Mutating a minibinder against a NifU C-terminal domain-containing protein

The target was the NIF system FeS cluster assembly NifU C-terminal domain-containing protein from Actinomycetes, or possibly one domain of it.

Target sequence: MIPLHPQPVPGHPHRLRWLIPAGVLTWTGSPASVPAALAALLADGTLAHVSVEPAAVVTRIGEGHCWRADGARVRTALHKALEDPAGWSPAADADAGRSRDDTALGTAARDLIAGPVGERARSHGGAIELVGVHDGVVTVRLDGACHGCPAAMLTLHHWLERLLRRQCPQLVEVRHAGPDLPRFTTGAVRRTR

Starting binder: SSEEQALEDLREVLELNFQQDIEFLFKEVKKGDLSEEERERLRKRIEDLSNNYEKTKSYYSPEFAEKAEQMLIDLAKEFASQ

Folding the sequences together gives this model.
């Protein structure tokens, strides 16, 4: 039985991060499909979204639903879905097919986004999210539209690229995901002491 | 407030998850007969549960939080006795 450790996301009461052991799912990003128990909740609108992180699954409760009424159902469905890791398949933009070099890049990118780069993004009223890593290409989503400062977001993108290249010489480039990836970074991930 | 309501809405799922997870860990620890790998995995799970409790304890009812803290203490003692 795979443990689930739910963590509220500060400032995002409709989201819940479910911590899971690393390696249960071997990719990150949006799924193309999930096992039937979880898929049913997406289909009936109980969940608006599901995404995969290296050691977590993030869920967002749908409109007209709340965690008090539906949380137990979500937990049960998620627990059952994680007993069938093969039933989870990545969307085309997911971080599938990781190599050892791509794994190191992903780890470095997540650390920078959880740390100094993410803090800088938030200080500008923006957000930065890791979308995936494939063949040395790190794809991120930058949300700077709320402040109308594209130059600050470009500077942030280049700063992330410089920091990553210093740690991981195998980096090919940092790429911005287009608007057809409608994900909102949680930016608020925090480590326990 | 709406944040207080959102926190209360989360309470039931957080309490249910804690109860089920710690009951599973007690069962696993009490089996004994743990390989070194199984013991290290279990130690990490106990640590992760405790850390997650500290991050989420404000959502619990006071009565459940007191029970949860005692159960964590008891689990650590049982694990150490293995």
């Amino acid at each position: 039985m795979i443990p689930l450790h739910p963590q509220p996301v500060p400032g995002h009461p409709h989201r819940l991060r479910w911590l899971i052991p690393a390696g249960v799912l071997t990719w990150t990003g949006s799924p193309a499909s999930v096992p039937a128990a979880l898929a049913a909740l997406l289909a009936d609108g109980t969940l608006a979204h599901v995404s995969v992180e290296p050691a977590a699954v993030v869920t967002r409760i749908g409109e007209g639903h709340c965690w008090r009424a539906d949380g137990a159902r979500v937990r049960t469905a998620l627990h059952k879905a994680l007993e069938d890791p093969a039933g989870w398949s990545p969307a085309a933009d997911a971080d599938a097919g990781r190599s050892r070099d791509d794994t190191a890049l992903g780890t470095a990118a997540r650390d920078l986004i959880a740390g100094p780069v993410g803090e800088r993004a938030r200080s500008h009223g923006g957000a930065i999210e890791l979308v995936g890593v494939h063949d040395g290409v790190v794809t991120v989503r930058l949300d700077g539209a709320c402040h109308g400062c594209p130059a600050a977001m470009l500077t942030l993108h280049h700063w992330l690229e410089r920091l990553l290249r210093r740690q991981c010489p195998q980096l090919v480039e940092v790429r911005h995901a287009g608007p057809d990836l409608p994900r909102f970074t949680t930016g608020a991930v925090r480590r326990t002491r | 407030s709406s944040e207080e309501q959102a926190l209360e809405d989360l309470r039931e799922v957080l309490e249910l998850n804690f109860q089920q997870d710690i009951e599973f860990l007690f069962k696993e620890v009490k089996k004994g007969d743990l390989s070194e790998e199984e013991r290290e995995r279990l130690r990490k799970r106990i640590e992760d549960l405790s850390n997650n409790y500290e991050k989420t304890k404000s959502y619990y009812s006071p009565e459940f939080a007191e029970k949860a803290e005692q159960m964590l203490i008891d689990l650590a003692k049982e694990f150490a006795s293995q």

All structures and binding outcomes described here were computed, and none was measured.

Step 1. Gln20Gly and Phe24Ile, in the binder's first helix, roughly matched the starting design in silico and were not kept. Gln20 had hydrogen-bonded to target Arg75 and Phe24 had rested against target Met1, whereas neither replacement held a steady contact in the shifted pose. Those original contacts were apparently dispensable at this stage.

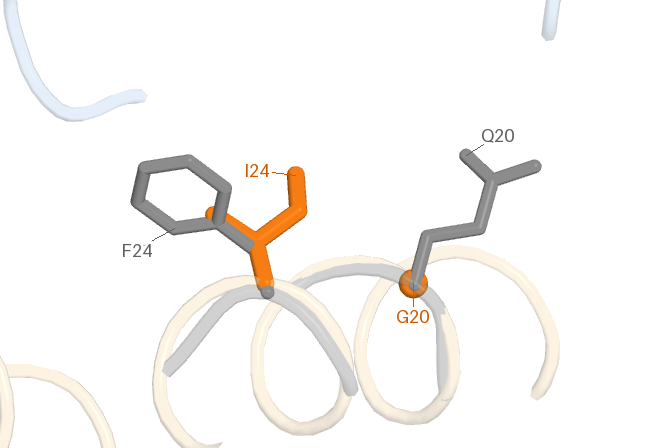
Gln20Gly and Phe24Ile, with the old binder overlaid on the new pose, old side chains gray, new ones orange and no target residue (otherwise blue) near enough to draw. In every panel, a dashed line is a polar contact in that particular model; the text goes by what most predictions agree on, which may be fewer bonds.

Step 2. Asp48Glu and Tyr59Thr, in the second helix, underperformed the start by a wide margin in silico. Asp48 had only grazed target His5, while Tyr59 had lain against target Pro8. Losing a ring against proline may have mattered, but the variant could not be placed reliably.

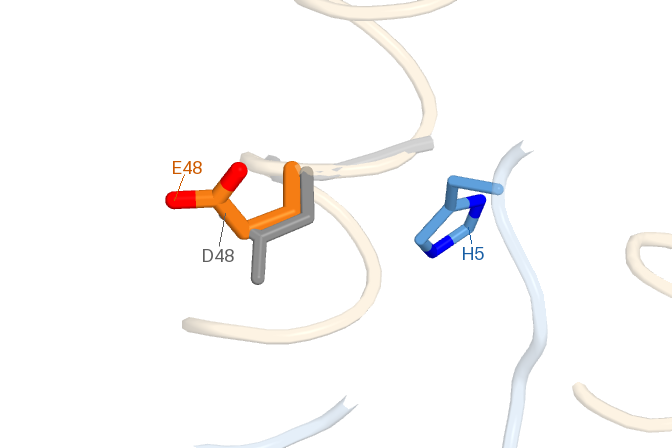
Asp48Glu beside target His5, with the variant overlaid on the earlier pose.

Step 3. With Asn17Thr and Thr56Asp, the binder outperformed the start in silico and became the running best. In the first helix, Thr17 stayed against target Pro6 and Arg75 but gave up asparagine's hydrogen bonds to Arg75 and the Leu4 backbone. In the second, Asp56 settled against target Pro8, which threonine had only brushed. These contacts do not clearly explain the gain, and neither mutation can be credited alone.

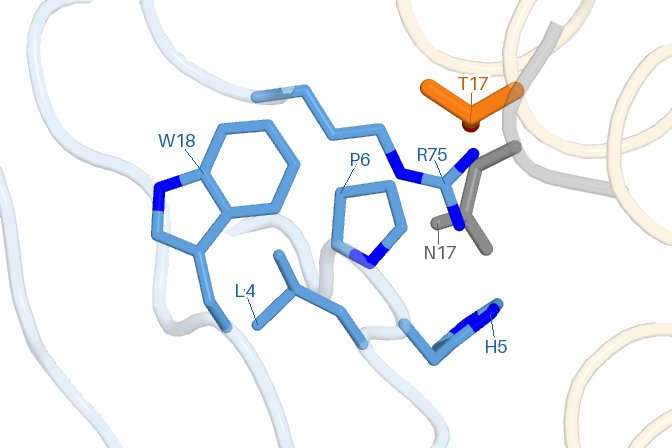
Asn17Thr among target Leu4, His5, Pro6, Trp18 and Arg75.

Step 4. Leu10Phe and Phe24Ala, both in the first helix, underperformed the running best in silico. Leu10 had nestled against target Leu16 and Trp67; phenylalanine kept Leu16 but traded Trp67 for Pro6, Gln7 and Pro8 as the pose moved. Ala24 no longer reached target Met1. Either added bulk at position 10 or lost bulk at 24 could have been responsible.

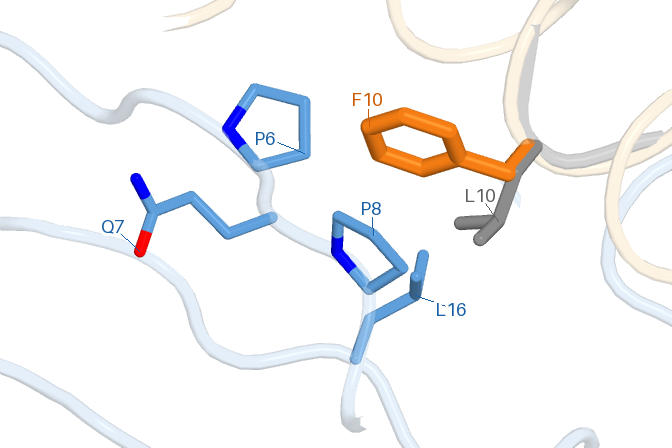
Leu10Phe with target Pro6, Gln7, Pro8 and Leu16, the old binder overlaid on the new pose.

Step 5. Phe24Tyr and Arg45Met outperformed the running best in silico, and both were carried forward. Where phenylalanine had met only target Met1, tyrosine lay along Met1, Ile2 and Pro3. Met45, in the second helix, touched Pro3 more lightly than arginine had, while binder Asp21 and Leu25 closed onto it. Fuller coverage of the target's nonpolar N-terminus plausibly explains the pair's advantage.

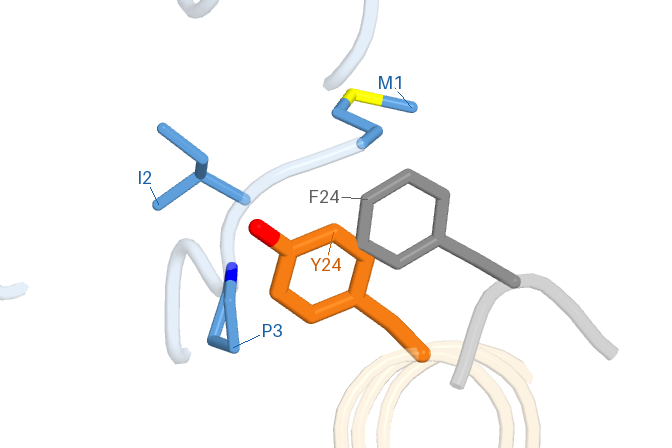
Phe24Tyr beside target Met1, Ile2 and Pro3.

Step 6. Combining Tyr24Leu with the reversion Asp56Thr gave a design that greatly underperformed the running best in silico. Leucine kept target Met1 but let go of Ile2 and Pro3. Threonine remained on target Pro8 without the hydrogen bond that Asp56 now made to target His5. Both losses may have contributed, and new hydrogen bonds elsewhere evidently did not compensate.

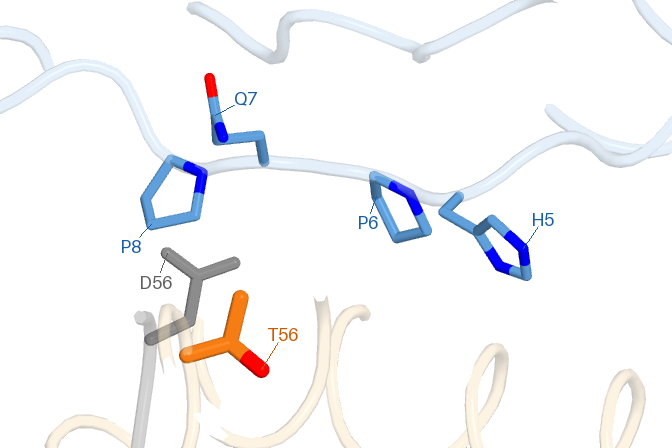
Asp56Thr with target His5, Pro6, Gln7 and Pro8.

Step 7. Tyr24Lys, on its own, underperformed heavily in silico. Lysine retained only target Met1, and binder Leu25 came away from target Pro3. This isolated the importance of position 24, suggesting that a flexible, charged chain is a poor substitute for a broad ring on this nonpolar stretch.

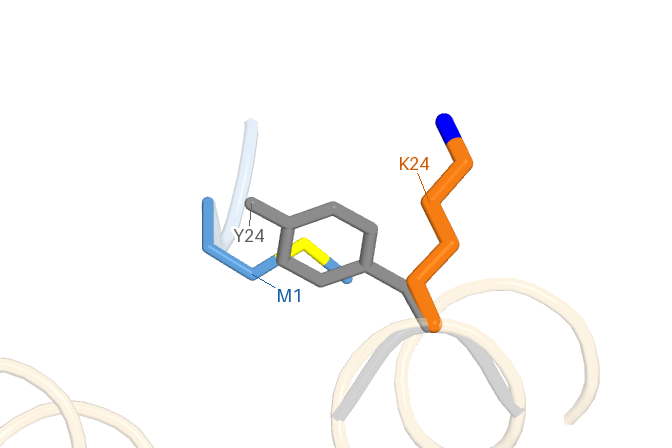
Tyr24Lys near target Met1, the old binder overlaid on the new pose.

Step 8. The variant carrying Leu25Pro and Asp56Ala severely underperformed in silico. Position 25 lost target Pro3, position 56 lost its hydrogen bond to target His5, and in the altered pose binder Tyr24 left the target's N-terminus. Proline cannot donate a backbone hydrogen bond and may have distorted the first helix, though it was not tested alone.

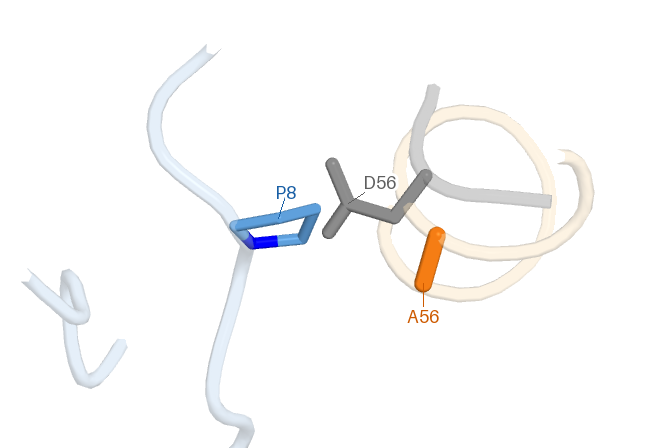
Asp56Ala near target Pro8, the old binder overlaid on the new pose.

Step 9. Glu8Tyr, early in the first helix, underperformed in silico. Both side chains merely skimmed target Arg68, so the contacts leave this unexplained. Removing a negative charge near that arginine is one possible cause.

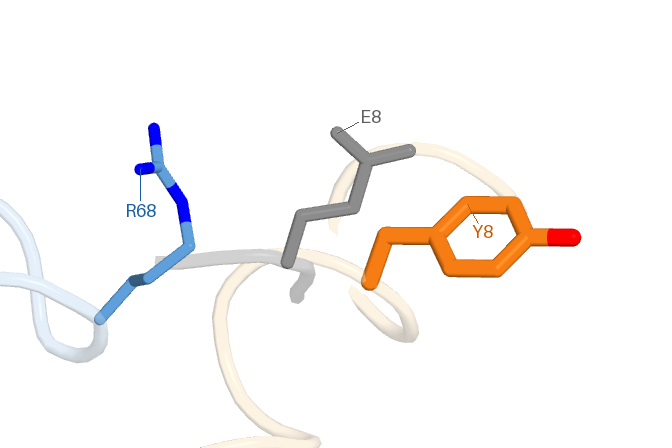
Glu8Tyr beside target Arg68.

Step 10. Together, the first-helix mutations Val13Ala and Tyr24Glu underperformed by a large margin in silico. Valine had touched target Trp67 and Gly71, but alanine reached only Trp67. Glu24 found no lasting contact, and the pose shifted. Both mutations probably left nonpolar surface uncovered, with glutamate echoing the result for lysine.

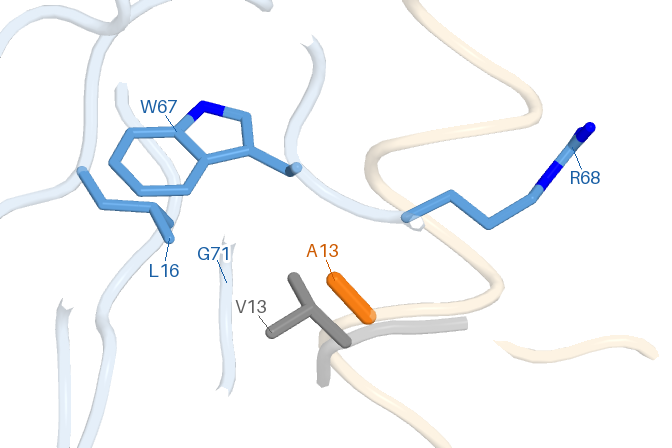
Val13Ala among target Leu16, Trp67, Arg68 and Gly71.

Step 11. Asp21Ser, in the first helix, underperformed the running best in silico. Serine stayed against target Pro3 but exchanged aspartate's salt bridge to target Arg75 for a hydrogen bond to the target's Leu4 backbone. The charge pair appeared to be worth more.

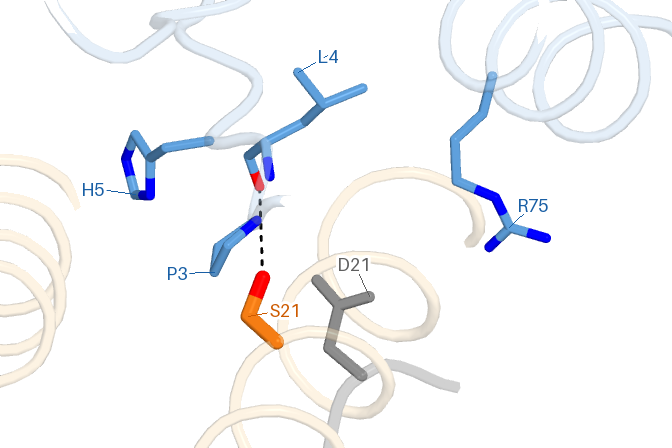
Asp21Ser with target Pro3, Leu4, His5 and Arg75.

Step 12. Ala6Leu in the first helix and Asn52His in the second sharply underperformed in silico. On the target, Leu6 added His14 to the existing Pro13 contact, and His52 added Leu19 to His5. However, the pose moved and binder Val13 lost target Gly71, so the larger side chains may have pushed the binder from a better fit.

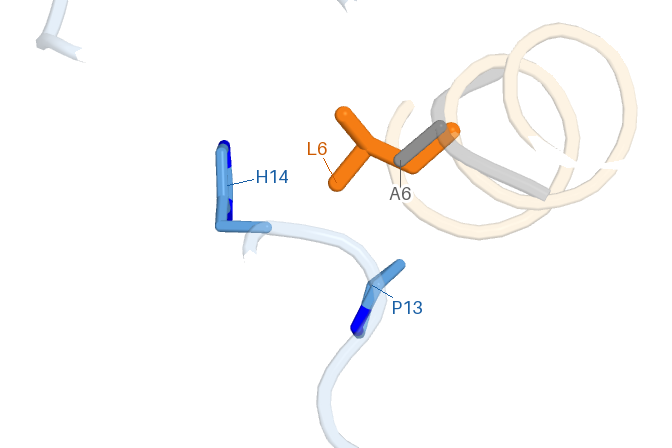
Ala6Leu beside target Pro13 and His14.

Step 13. Reversing a charge with Asp21Lys made the binder underperform in silico. In a shifted pose, lysine lay against target Ile2 and Pro3 and hydrogen-bonded to His5, but the salt bridge to target Arg75 was gone. Like serine, it pointed to a preference for an acid here.

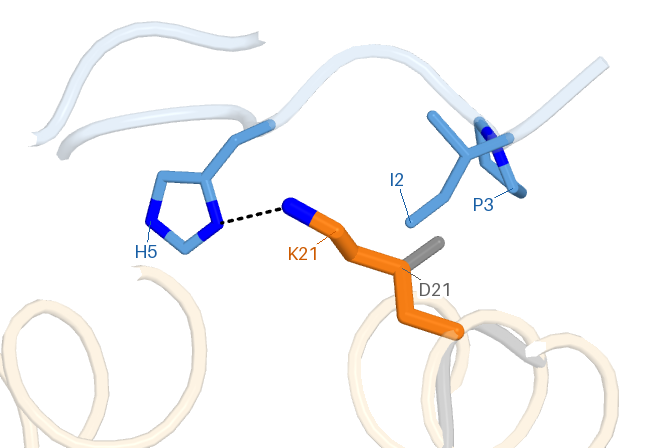
Asp21Lys with target Ile2, Pro3 and His5, the old binder overlaid on the new pose.

Step 14. Tyr24Val paired with Met45Val greatly underperformed in silico. Val45 sat more closely on target Pro3 than methionine had, but Val24 held only target Met1, and binder Leu25 again lost Pro3. Given step 7, removing tyrosine was the likelier cause.

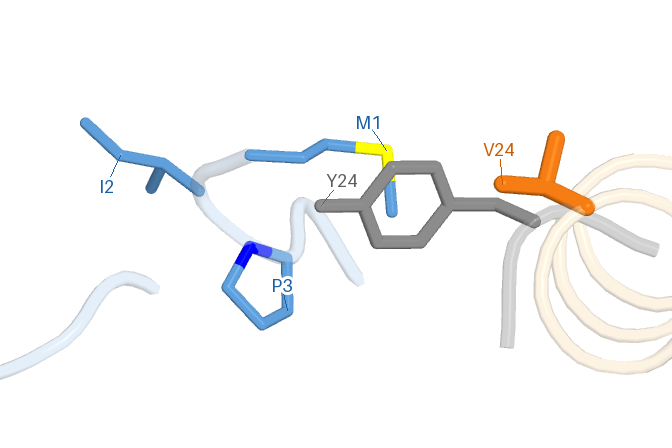
Tyr24Val beside target Met1, Ile2 and Pro3.

Step 15. With Leu7Pro and Asp9Leu in its first helix, the binder underperformed severely in silico. Leu7 had touched target Pro13, while Asp9 had contacted target Cys66 and formed a salt bridge with Arg68. No dependable pose emerged, so a disrupted helix and a lost charge pair both remain possible explanations.

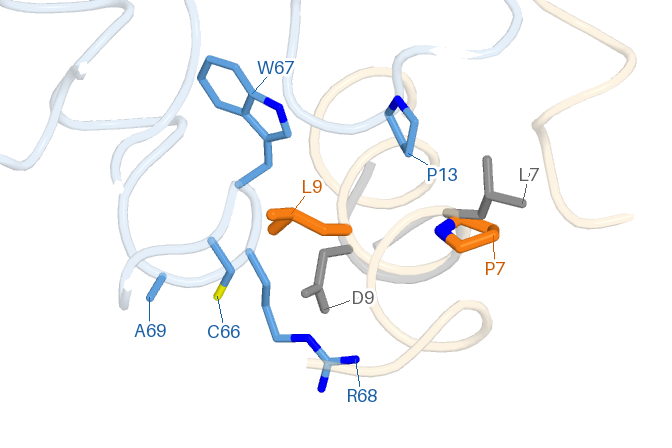
Leu7Pro and Asp9Leu overlaid on the earlier pose, with target Pro13, Cys66, Trp67, Arg68 and Ala69.

Step 16. Val13Phe outperformed the running best in silico and replaced it. The ring kept valine's contacts with target Trp67 and Gly71 and extended to Pro6, Leu16 and Trp18. Filling this hydrophobic patch between the target's strand and helix apparently outweighed losses elsewhere: binder Gln20's hydrogen bond to target Arg75, Asp21's contact with target Pro3, and Tyr24's with target Ile2.

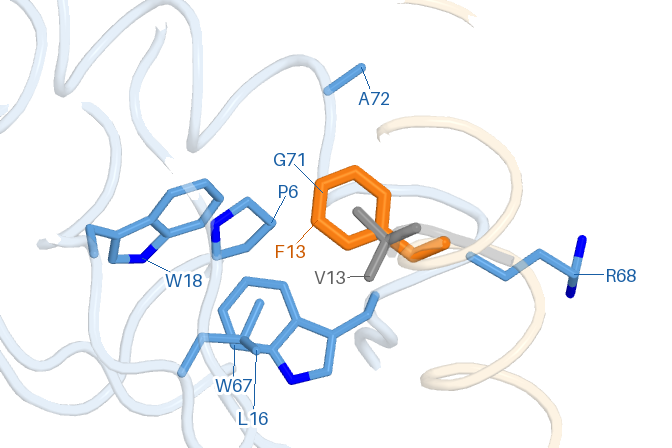
Val13Phe among target Pro6, Leu16, Trp18, Trp67 and Gly71.

The design from step 16 was the overall best. Carrying Val13Phe, Asn17Thr, Phe24Tyr, Arg45Met and Thr56Asp, it far outperformed the start in silico, with a confidently predicted interface.

Final binder: SSEEQALEDLREFLELTFQQDIEYLFKEVKKGDLSEEERERLRKMIEDLSNNYEKDKSYYSPEFAEKAEQMLIDLAKEFASQ

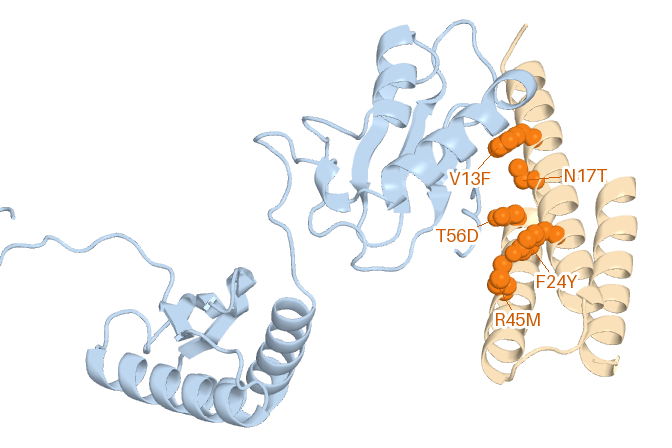
The final complex, with the target pale blue, the binder pale orange and side chains that differ from the start as orange spheres.

The predictions favored a hydrophobic center on the binder's first helix: a large aromatic at position 13 against target Leu16, Trp18 and Trp67, flanked by binder Leu10, Leu14 and Thr17. Around it, acids faced the target's arginines, with Asp9 and Glu12 pairing with Arg68 and Asp21 with Arg75; only the last was tested alone. From the second helix, Asn52 and Asp56 met target His5, and Tyr59 covered target Pro8, though these positions were only mutated alongside others. Tyrosine was favored at position 24, although it was not among the final model's main contacts.

The predictions disfavored replacing that tyrosine or removing the acids at positions 8 and 21. On the weaker evidence of paired mutations, they also disfavored prolines in the first helix and extra bulk at positions 6, 10 and 52.